The target is the two-component response regulator ARR22 from Phaseoleae.

Target sequence: MEGQSSNKRKAIAEPEWDYEFSALVVEEDADVRMAHKEILTLVGARTCDTVGNGQEAVNLHLNGKTFDLILMDFDMPGGDGFVTTNKLRSMGVHSLILSVSGPCSQDTVQRFLKEIPIDGHYIKPLTVQMLQEALQKLNLKP

Starting binder sequence: MAFRRFGSSRRRRRRLWRILEKLEEFLERYFERLIAKNPDGAPAIKERLRSYREALREAIERRLAQ

Predicted structure:
Amino acid sequence: MEGQSSNKRKAIAEPEWDYEFSALVVEEDADVRMAHKEILTLVGARTCDTVGNGQEAVNLHLNGKTFDLILMDFDMPGGDGFVTTNKLRSMGVHSLILSVSGPCSQDTVQRFLKEIPIDGHYIKPLTVQMLQEALQKLNLKP
Amino acid sequence: MAFRRFGSSRRRRRRLWRILEKLEEFLERYFERLIAKNPDGAPAIKERLRSYREALREAIERRLAQ
């Protein structure tokens, strides 16, 4: 009954990097976008796509791409991160969505967690420790 | 026994060093911008930078030890 697994580990399979999950960075600031991609690579992302705004994130999903983890910038103008998160959820996207922002109050963070369908919020820039904590929610091994 | 494994370790270490270099340069630029936008908050911002650098180096060192 179970189908045959596709084997990608040929005789030349050398581990180049430890890839455990797929990720998407949605981030307007190019420096932060690069840094978050590098941090995700460090903790073992198998693939990591980046886009500069919410519409491009939606377009990736409309084109059939899926991700285990999405880092969503909440500093984008016009509440683009909030709108995009809600849009993705309405499309049936069940990825772990972690929002990120510049410094803000604990009350603001609690409000985000209550009102927007995210799985966590972190202050930029992300650390390895923050990501490792969040990956435990995905039940992924580092 | 495995010269190829030595090569993989060297490639992995070189990639880790490149990641560290990129992230350190990013941290310098990013936190400088934060201070410029809020000079009165500079002591707290500098403390966050110091903490981030320490955590990043620890994470890289841990990966290098494997």
């Amino acid at each position: 009954m179970e189908g045959q697994s596709s084997n990608k580990r040929k005789a030349i399979a050398e581990p180049e990097w430890d890839y455990e999950f797929s990720a998407l960075v949605v981030e307007e600031d190019a420096d932060v976008r690069m840094a978050h991609k590098e941090i995700l690579t460090l903790v073992g992302a198998r693939t990591c796509d980046t886009v500069g705004n919410g519409q491009e994130a939606v377009n990736l999903h409309l084109n059939g791409k899926t991700f285990d983890l999405i880092l969503m910038d909440f500093d984008m103008p016009g509440g683009d991160g909030f709108v995009t998160t809600n849009k993705l959820r309405s499309m049936g996207v069940h990825s772990l969505i972690l929002s990120v922002s510049g410094p803000c109050s604990q009350d603001t963070v609690q409000r985000f967690l209550k009102e927007i369908p995210i799985d966590g919020h972190y202050i930029k820039p992300l650390t390895v420790q923050m990501l490792q904590e969040a990956l435990q929610k995905l039940n992924l091994k580092p | 026994m495995a010269f190829r494994r030595f090569g993989s370790s060297r490639r992995r270490r070189r990639r880790l060093w490149r990641i560290l270099e990129k992230l350190e340069e990013f941290l310098e630029r990013y936190f400088e911008r934060l201070i410029a936008k809020n000079p009165d908050g500079a002591p707290a911002i500098k403390e966050r930078l110091r903490s981030y650098r320490e955590a990043l180096r620890e994470a890289i060192e841990r990966r290098l030890a494997q």

All structures and outcomes described here come from computation, not from measurement.

The first mutant carries Ser8→Phe, Arg33→His and Arg63→Met. In the starting binder, its parent, Ser8 grazes target Glu14 and Pro15, Arg33 forms a salt bridge with target Asp29, and Arg63 rests on target Trp17 while hydrogen bonding to the target backbone at Leu42. In silico, these mutations should lower affinity sharply. No reliable bound structure emerges. A shorter, mostly neutral histidine is probably a poor partner for aspartate, but its effect is not isolated.

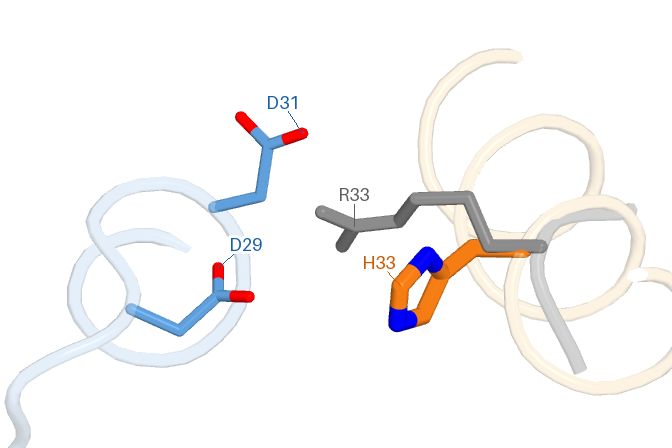
Arg33→His is overlaid on the parent's pose near target Asp29 and Asp31, with the old side chain gray, the new one orange and target residues blue. Throughout, dashed lines are the polar contacts of just the one model drawn; the text goes by what most predictions agree on, which may be fewer bonds.

Leu27→Ile and Tyr52→Phe alter both binder helices. Leu27 only brushes target Pro125, whereas Tyr52 lies along the target's Pro125–Thr127 loop and hydrogen bonds to its backbone at Leu126. When introduced together, they are predicted to impair binding severely. The binder shifts, with Ile27 against target Ala35 and Pro125, and Phe52 against target Ile39, Pro125 and Thr127. Removing the tyrosine hydroxyl eliminates a hydrogen bond that may anchor the second helix.

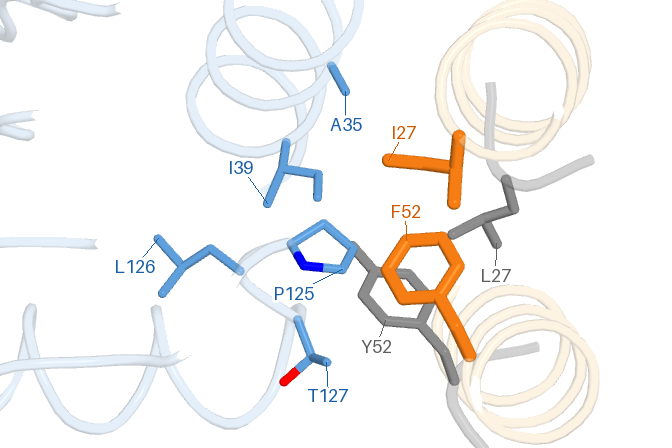
Tyr52→Phe and Leu27→Ile are shown with target Ala35, Ile39 and Pro125–Thr127.

The next mutant combines Ser8→His, Tyr30→Trp and Arg63→Ala. Ser8 is peripheral, Tyr30 covers target Val32 and Pro125, and Arg63 reaches target Trp17 and Leu42. Computed scoring places it below the parent. Trp30 adds contact with target Lys124 in a shifted pose, but His8 has no steady partner and Ala63 scarcely reaches target Leu42. The contacts surrendered at binder position 63 may outweigh what the larger ring gains.

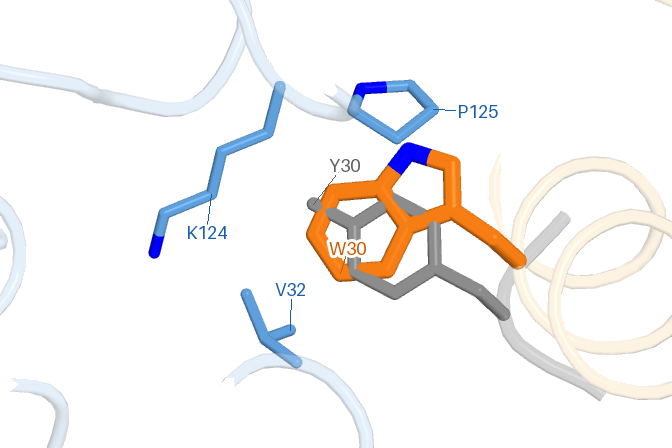
Tyr30→Trp appears beside target Val32, Lys124 and Pro125.

Leu16→Glu, Lys22→Arg and Leu56→Lys change residues facing a target helix. Lys22 pairs with target Glu38, while both leucines lightly touch target Leu42, and Leu56 also target Ile39. The calculations indicate that affinity should fall steeply. No convincing pose is found, possibly because charges replacing the leucines must shed water beside a nonpolar surface.

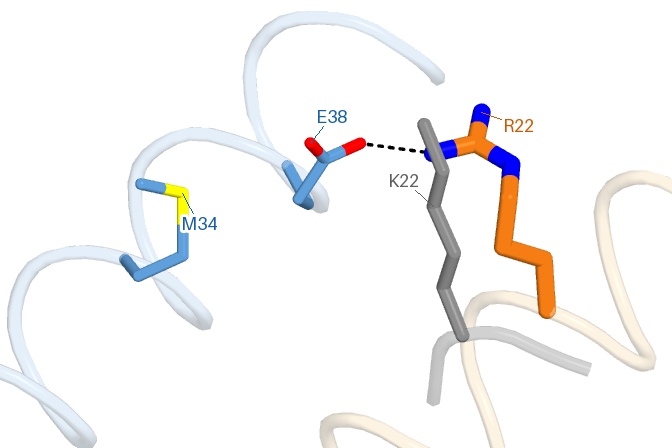
Lys22→Arg is drawn with target Met34 and Glu38.

Arg4→His, Tyr52→Trp and Ile60→Ser replace, respectively, a residue with no stable contact, the loop-binding tyrosine and a partner of target Leu42. In this binder, the combination is expected to weaken binding. Trp52 keeps the loop contacts, adds target Ile39 and hydrogen bonds to the target backbone at Pro125 and Leu126. Neither His4 nor Ser60 engages the target, so the lost isoleucine packing is a plausible cause, although a cost from tryptophan cannot be excluded.

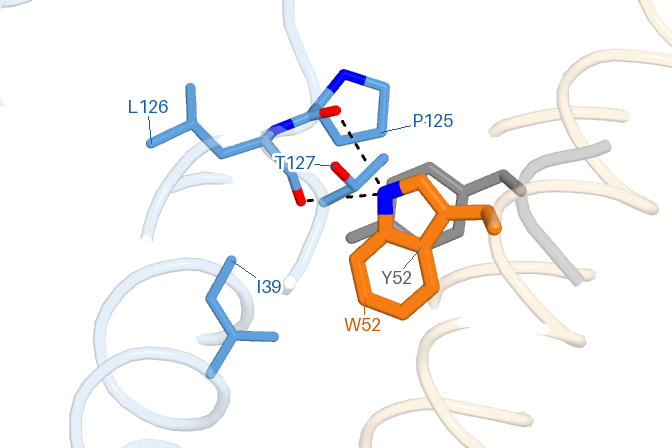
Tyr52→Trp is shown against target Ile39 and Pro125–Thr127.

Ile19→Asn and Leu23→Lys lie a turn apart on the binder's first helix. Both original residues lean on target Glu38, and Leu23 also meets target Ala35 and Ile39. The prediction ranks this mutant far below the parent and leaves its placement uncertain. Although lysine could in principle pair with glutamate, this stretch of the target appears to need nonpolar cover.

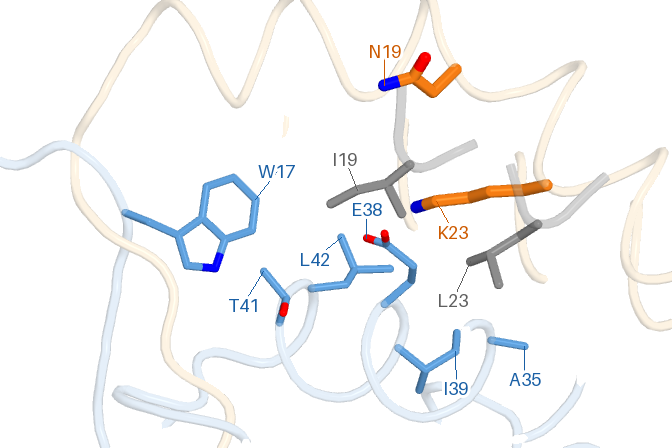
Leu23→Lys and Ile19→Asn are overlaid on the parent's pose near target Ala35, Glu38, Ile39 and Leu42.

Phe26→Trp and Tyr30→Val redistribute bulk along the same helix. Both parent rings contact target Val32 and Pro125, with Phe26 extending to target Asp31 and Ala35. In silico, the pair should reduce affinity greatly. No dependable complex is obtained. Tryptophan may crowd its site, while valine may be too short to stand in for tyrosine.

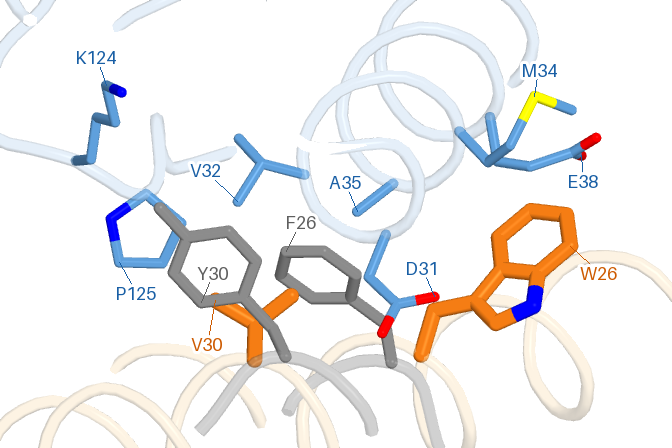
Phe26→Trp and Tyr30→Val appear with target Asp31, Val32, Ala35 and Pro125.

Phe26→Trp recurs with Arg48→Ala and Leu56→Arg. Phe26 spans the target's helix and Pro125, Arg48 skims target Ile123 and Lys124, and Leu56 borders target Ile39 and Leu42. Introducing these changes greatly impairs predicted binding, and the pose is again unresolved. Suspicion falls on the recurring tryptophan, but a charge at binder position 56 is an equally reasonable explanation.

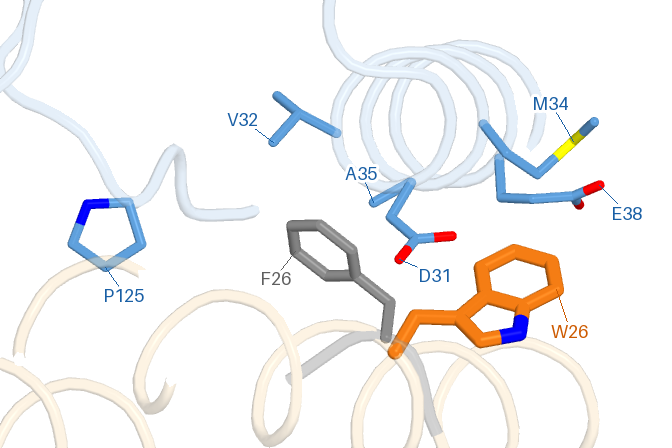
Phe26→Trp is drawn among target Asp31, Val32, Met34, Ala35, Glu38 and Pro125.

Tyr52→Ile and Arg63→Met replace the side chains that hydrogen bond to the target backbone at Leu126 and Leu42, respectively. Scoring puts the modelled mutant far beneath the parent, with no trustworthy contacts to inspect. Isoleucine offers the loop neither a flat ring nor a hydrogen bond donor, which could explain the decline, though methionine may contribute.

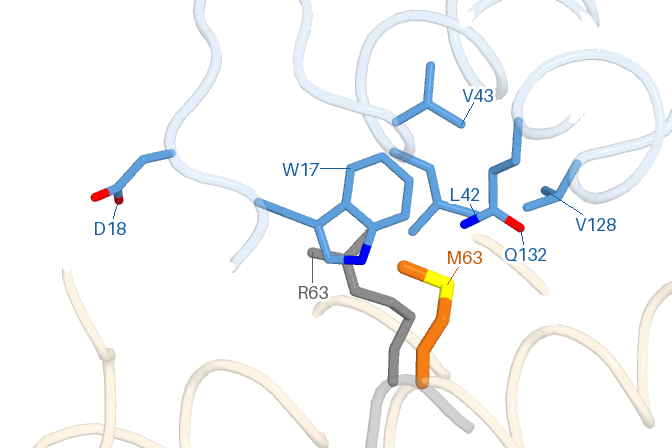
Arg63→Met is shown near target Trp17, Leu42, Val43 and Val128.

Another mutant joins Phe26→Leu, Arg48→Asn and Ala55→Leu. Phe26 touches target Asp31, Val32, Ala35 and Pro125; the others make glancing contacts, Arg48 with target Ile123 and Lys124, and Ala55 with target Gln129. By computation, affinity should decrease. In a shifted pose, Leu26 meets target Asp31, Met34 and Ala35, Asn48 disengages, and Leu55 remains marginal. The smaller side chain at binder position 26 may cover the helix less effectively than a ring.

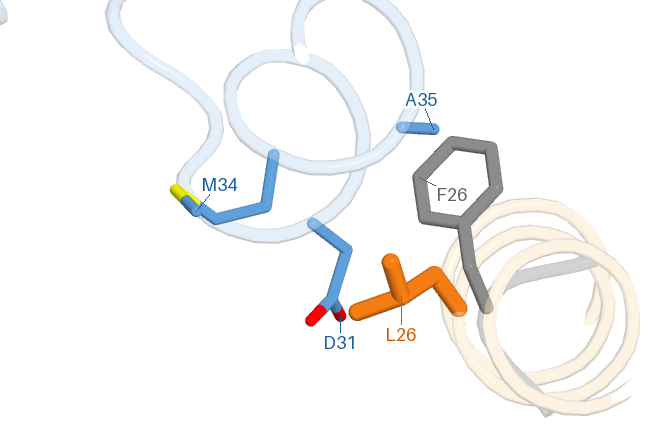
Phe26→Leu is seen with target Asp31, Met34 and Ala35, with the parent overlaid on the new pose.

Lys22→Arg, Arg48→Met and Tyr52→Phe affect the salt bridge to target Glu38, a light contact near target Lys124 and the hydrogen bond to target Leu126. When placed in the binder, they are predicted to weaken binding greatly. The pose moves, and Arg22 preserves the salt bridge, but Met48 loses touch and Phe52 retains only target Pro125 and Thr127. Both Phe52 mutants thus fare poorly, suggesting that a ring without a donor is insufficient here.

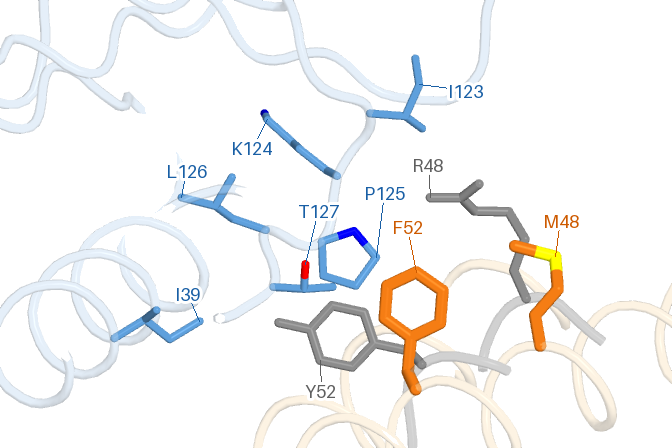
Tyr52→Phe and Arg48→Met appear beside target Ile39 and Ile123–Thr127.

Leu16→Ile, Arg33→Glu and Leu56→Ala change the two leucines bordering target Leu42 and the arginine paired with target Asp29. The computed ranking leaves this mutant far behind the parent. No well-defined pose results. Repulsion between the new glutamate and target Asp29 and Asp31 is a likely contributor.

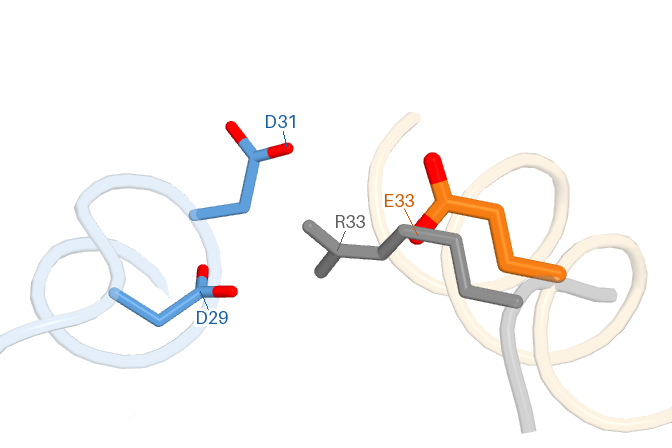
Arg33→Glu is shown with target Asp29 and Asp31.

Lys22→Arg and Leu56→Lys return with binder Leu16 intact, altering the partner of target Glu38 and a light contact with target Ile39 and Leu42. In silico, affinity should drop sharply, and the binder cannot be placed with confidence. Since Arg22 can maintain the salt bridge, lysine beside the target's nonpolar patch is the likelier liability. Arginine is not cleared, however, as every mutant containing it ranks poorly.

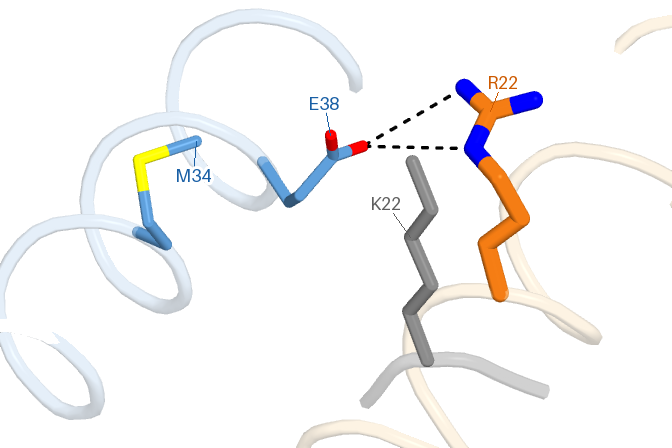
Lys22→Arg appears next to target Met34 and Glu38.

Arg4→Gln and Phe26→Lys replace a residue without a steady partner and the ring spanning target Asp31, Val32, Ala35 and Pro125. Their introduction is expected to impair binding. Gln4 stays uninvolved, Lys26 lies against target Asp31 and Met34 without forming a salt bridge, and binder Lys22 loses its bridge to target Glu38. A flexible cation apparently does not compensate for the ring, even near an aspartate.

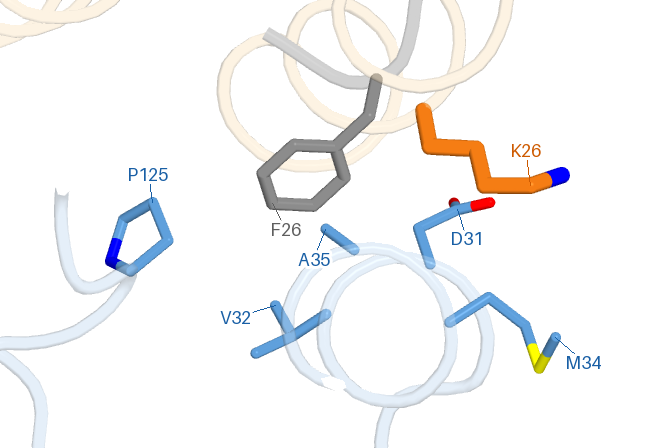
Phe26→Lys is drawn with target Asp31, Val32, Met34, Ala35 and Pro125.

Met1→Pro, Arg57→Glu and Arg63→Leu come next. Of the original residues, only Arg63 steadily contacts the target, at Trp17 and the Leu42 backbone. Scoring of the predicted complex places this mutant above the parent, and it becomes the new parent with all three mutations. Leu63 gives up the hydrogen bond but nestles against target Trp17 and Leu42. The backbone of binder Ala55 gains a hydrogen bond to target Gln129, and binder Tyr52 moves its bond from target Leu126 to Pro125. Leucine plausibly suits its nonpolar neighbours, although the other two mutations could act indirectly.

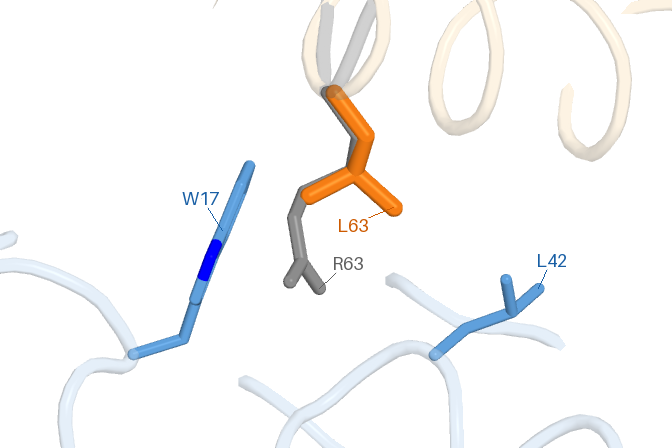
Arg63→Leu is shown with target Trp17 and Leu42, with the earlier binder overlaid on the new pose.

On this background, Arg33→Lys, Tyr52→Arg and Gln66→Asn replace the partner of target Asp29, the ring on target Pro125 and Thr127, and a terminal residue grazing target Glu14. According to the calculation, they should lower affinity substantially. No credible pose is obtained. Arginine can donate hydrogen bonds, but it probably cannot reproduce the fit of an aromatic ring against proline.

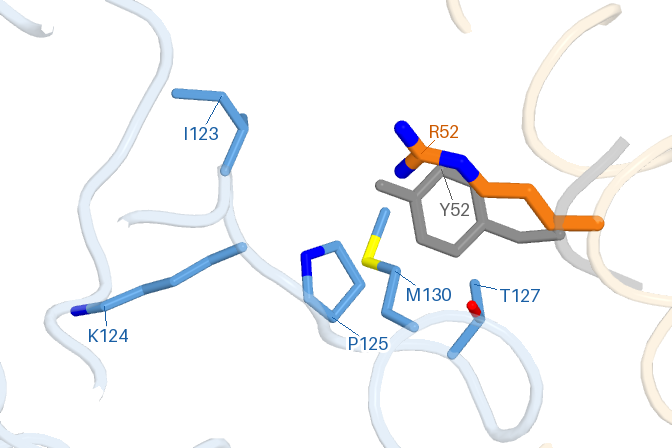
Tyr52→Arg is overlaid on the parent's pose near target Lys124, Pro125 and Thr127.

Lys22→His and Leu23→Ala alter neighbours that both touch target Glu38, with Leu23 also covering target Ala35 and Ile39. When introduced into the parent, they weaken modelled binding. The binder shifts, His22 makes a hydrogen bond in place of the salt bridge, and Ala23 hardly reaches the target helix. Reduced charge attraction and lost nonpolar packing may both matter.

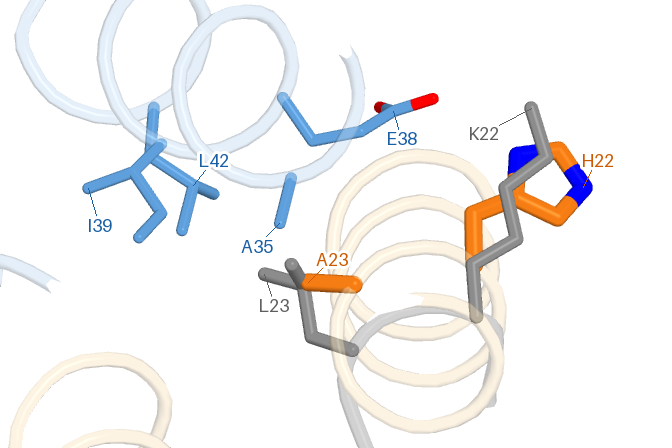
Leu23→Ala and Lys22→His appear with target Ala35, Glu38, Ile39 and Leu42.

Leu23→Ile and Leu27→Ile change branching without changing size. Leu23 sits on target Ala35, Glu38 and Ile39, while Leu27 lies near target Pro125. Computed scoring sets the pair above the parent, and both mutations are kept. In the adjusted pose, Ile23 holds target Glu38 and Ile39, and Ile27 spans target Ala35 and Pro125. Binder Phe26 trades target Val32 and Pro125 for Met34, while binder Arg29 and Tyr30 gain packing against target Asp31 and Asp29, respectively. The benefit probably reflects a better fit of the whole helical face and cannot be assigned to either isoleucine alone.

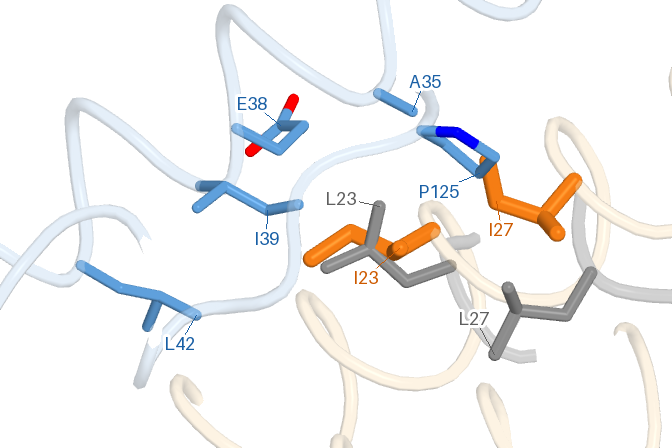
Leu23→Ile and Leu27→Ile are shown with target Ala35, Glu38, Ile39, Leu42 and Pro125.

This mutant is the best design overall, carrying Met1→Pro, Leu23→Ile, Leu27→Ile, Arg57→Glu and Arg63→Leu. Its interface is predicted with confidence, and it ranks far above the starting binder.

Final binder sequence: PAFRRFGSSRRRRRRLWRILEKIEEFIERYFERLIAKNPDGAPAIKERLRSYREALEEAIERLLAQ

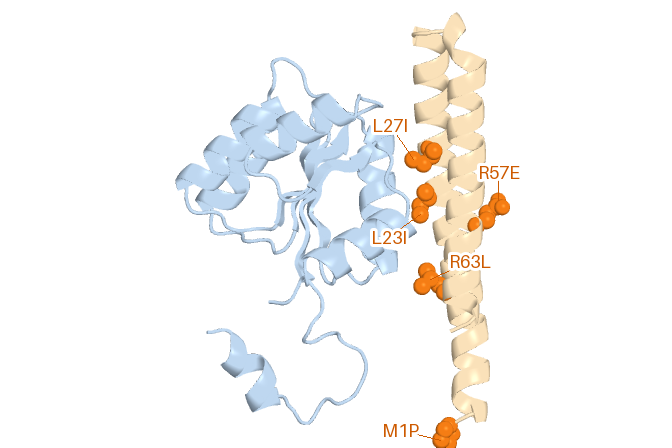
The final complex shows the target in pale blue and the binder in pale orange, with side chains that differ from the start as orange spheres.

For this target, the predictions favor a nonpolar binder face with positive charges along its edge. Binder Ile19, Ile23, Ile27, Ile60 and Leu63 cover the target helix around Ala35, Ile39 and Leu42, and binder Ala59 meets target Val128. Aromatic residues complete the face, with Phe26 on the target helix and Tyr30, Phe31 and Tyr52 around target Pro125. Binder position 52 appears to need both a ring and a donor for the loop backbone, which binder Arg48 also engages at target Lys124. At the edge, binder Lys22 pairs with target Glu38, binder Arg29 with target Asp31, and binder Arg33 with target Asp29 and Asp31.

Because every mutant combines changes, the cautions remain inferences. The predictions disfavor polar or charged replacements at binder positions 19, 23, 56 and 60, alanine at 23 or 63, exchanging Phe26 for tryptophan, leucine or lysine, losing the positive charge at 33, and giving up either the ring or the hydrogen bond at 52.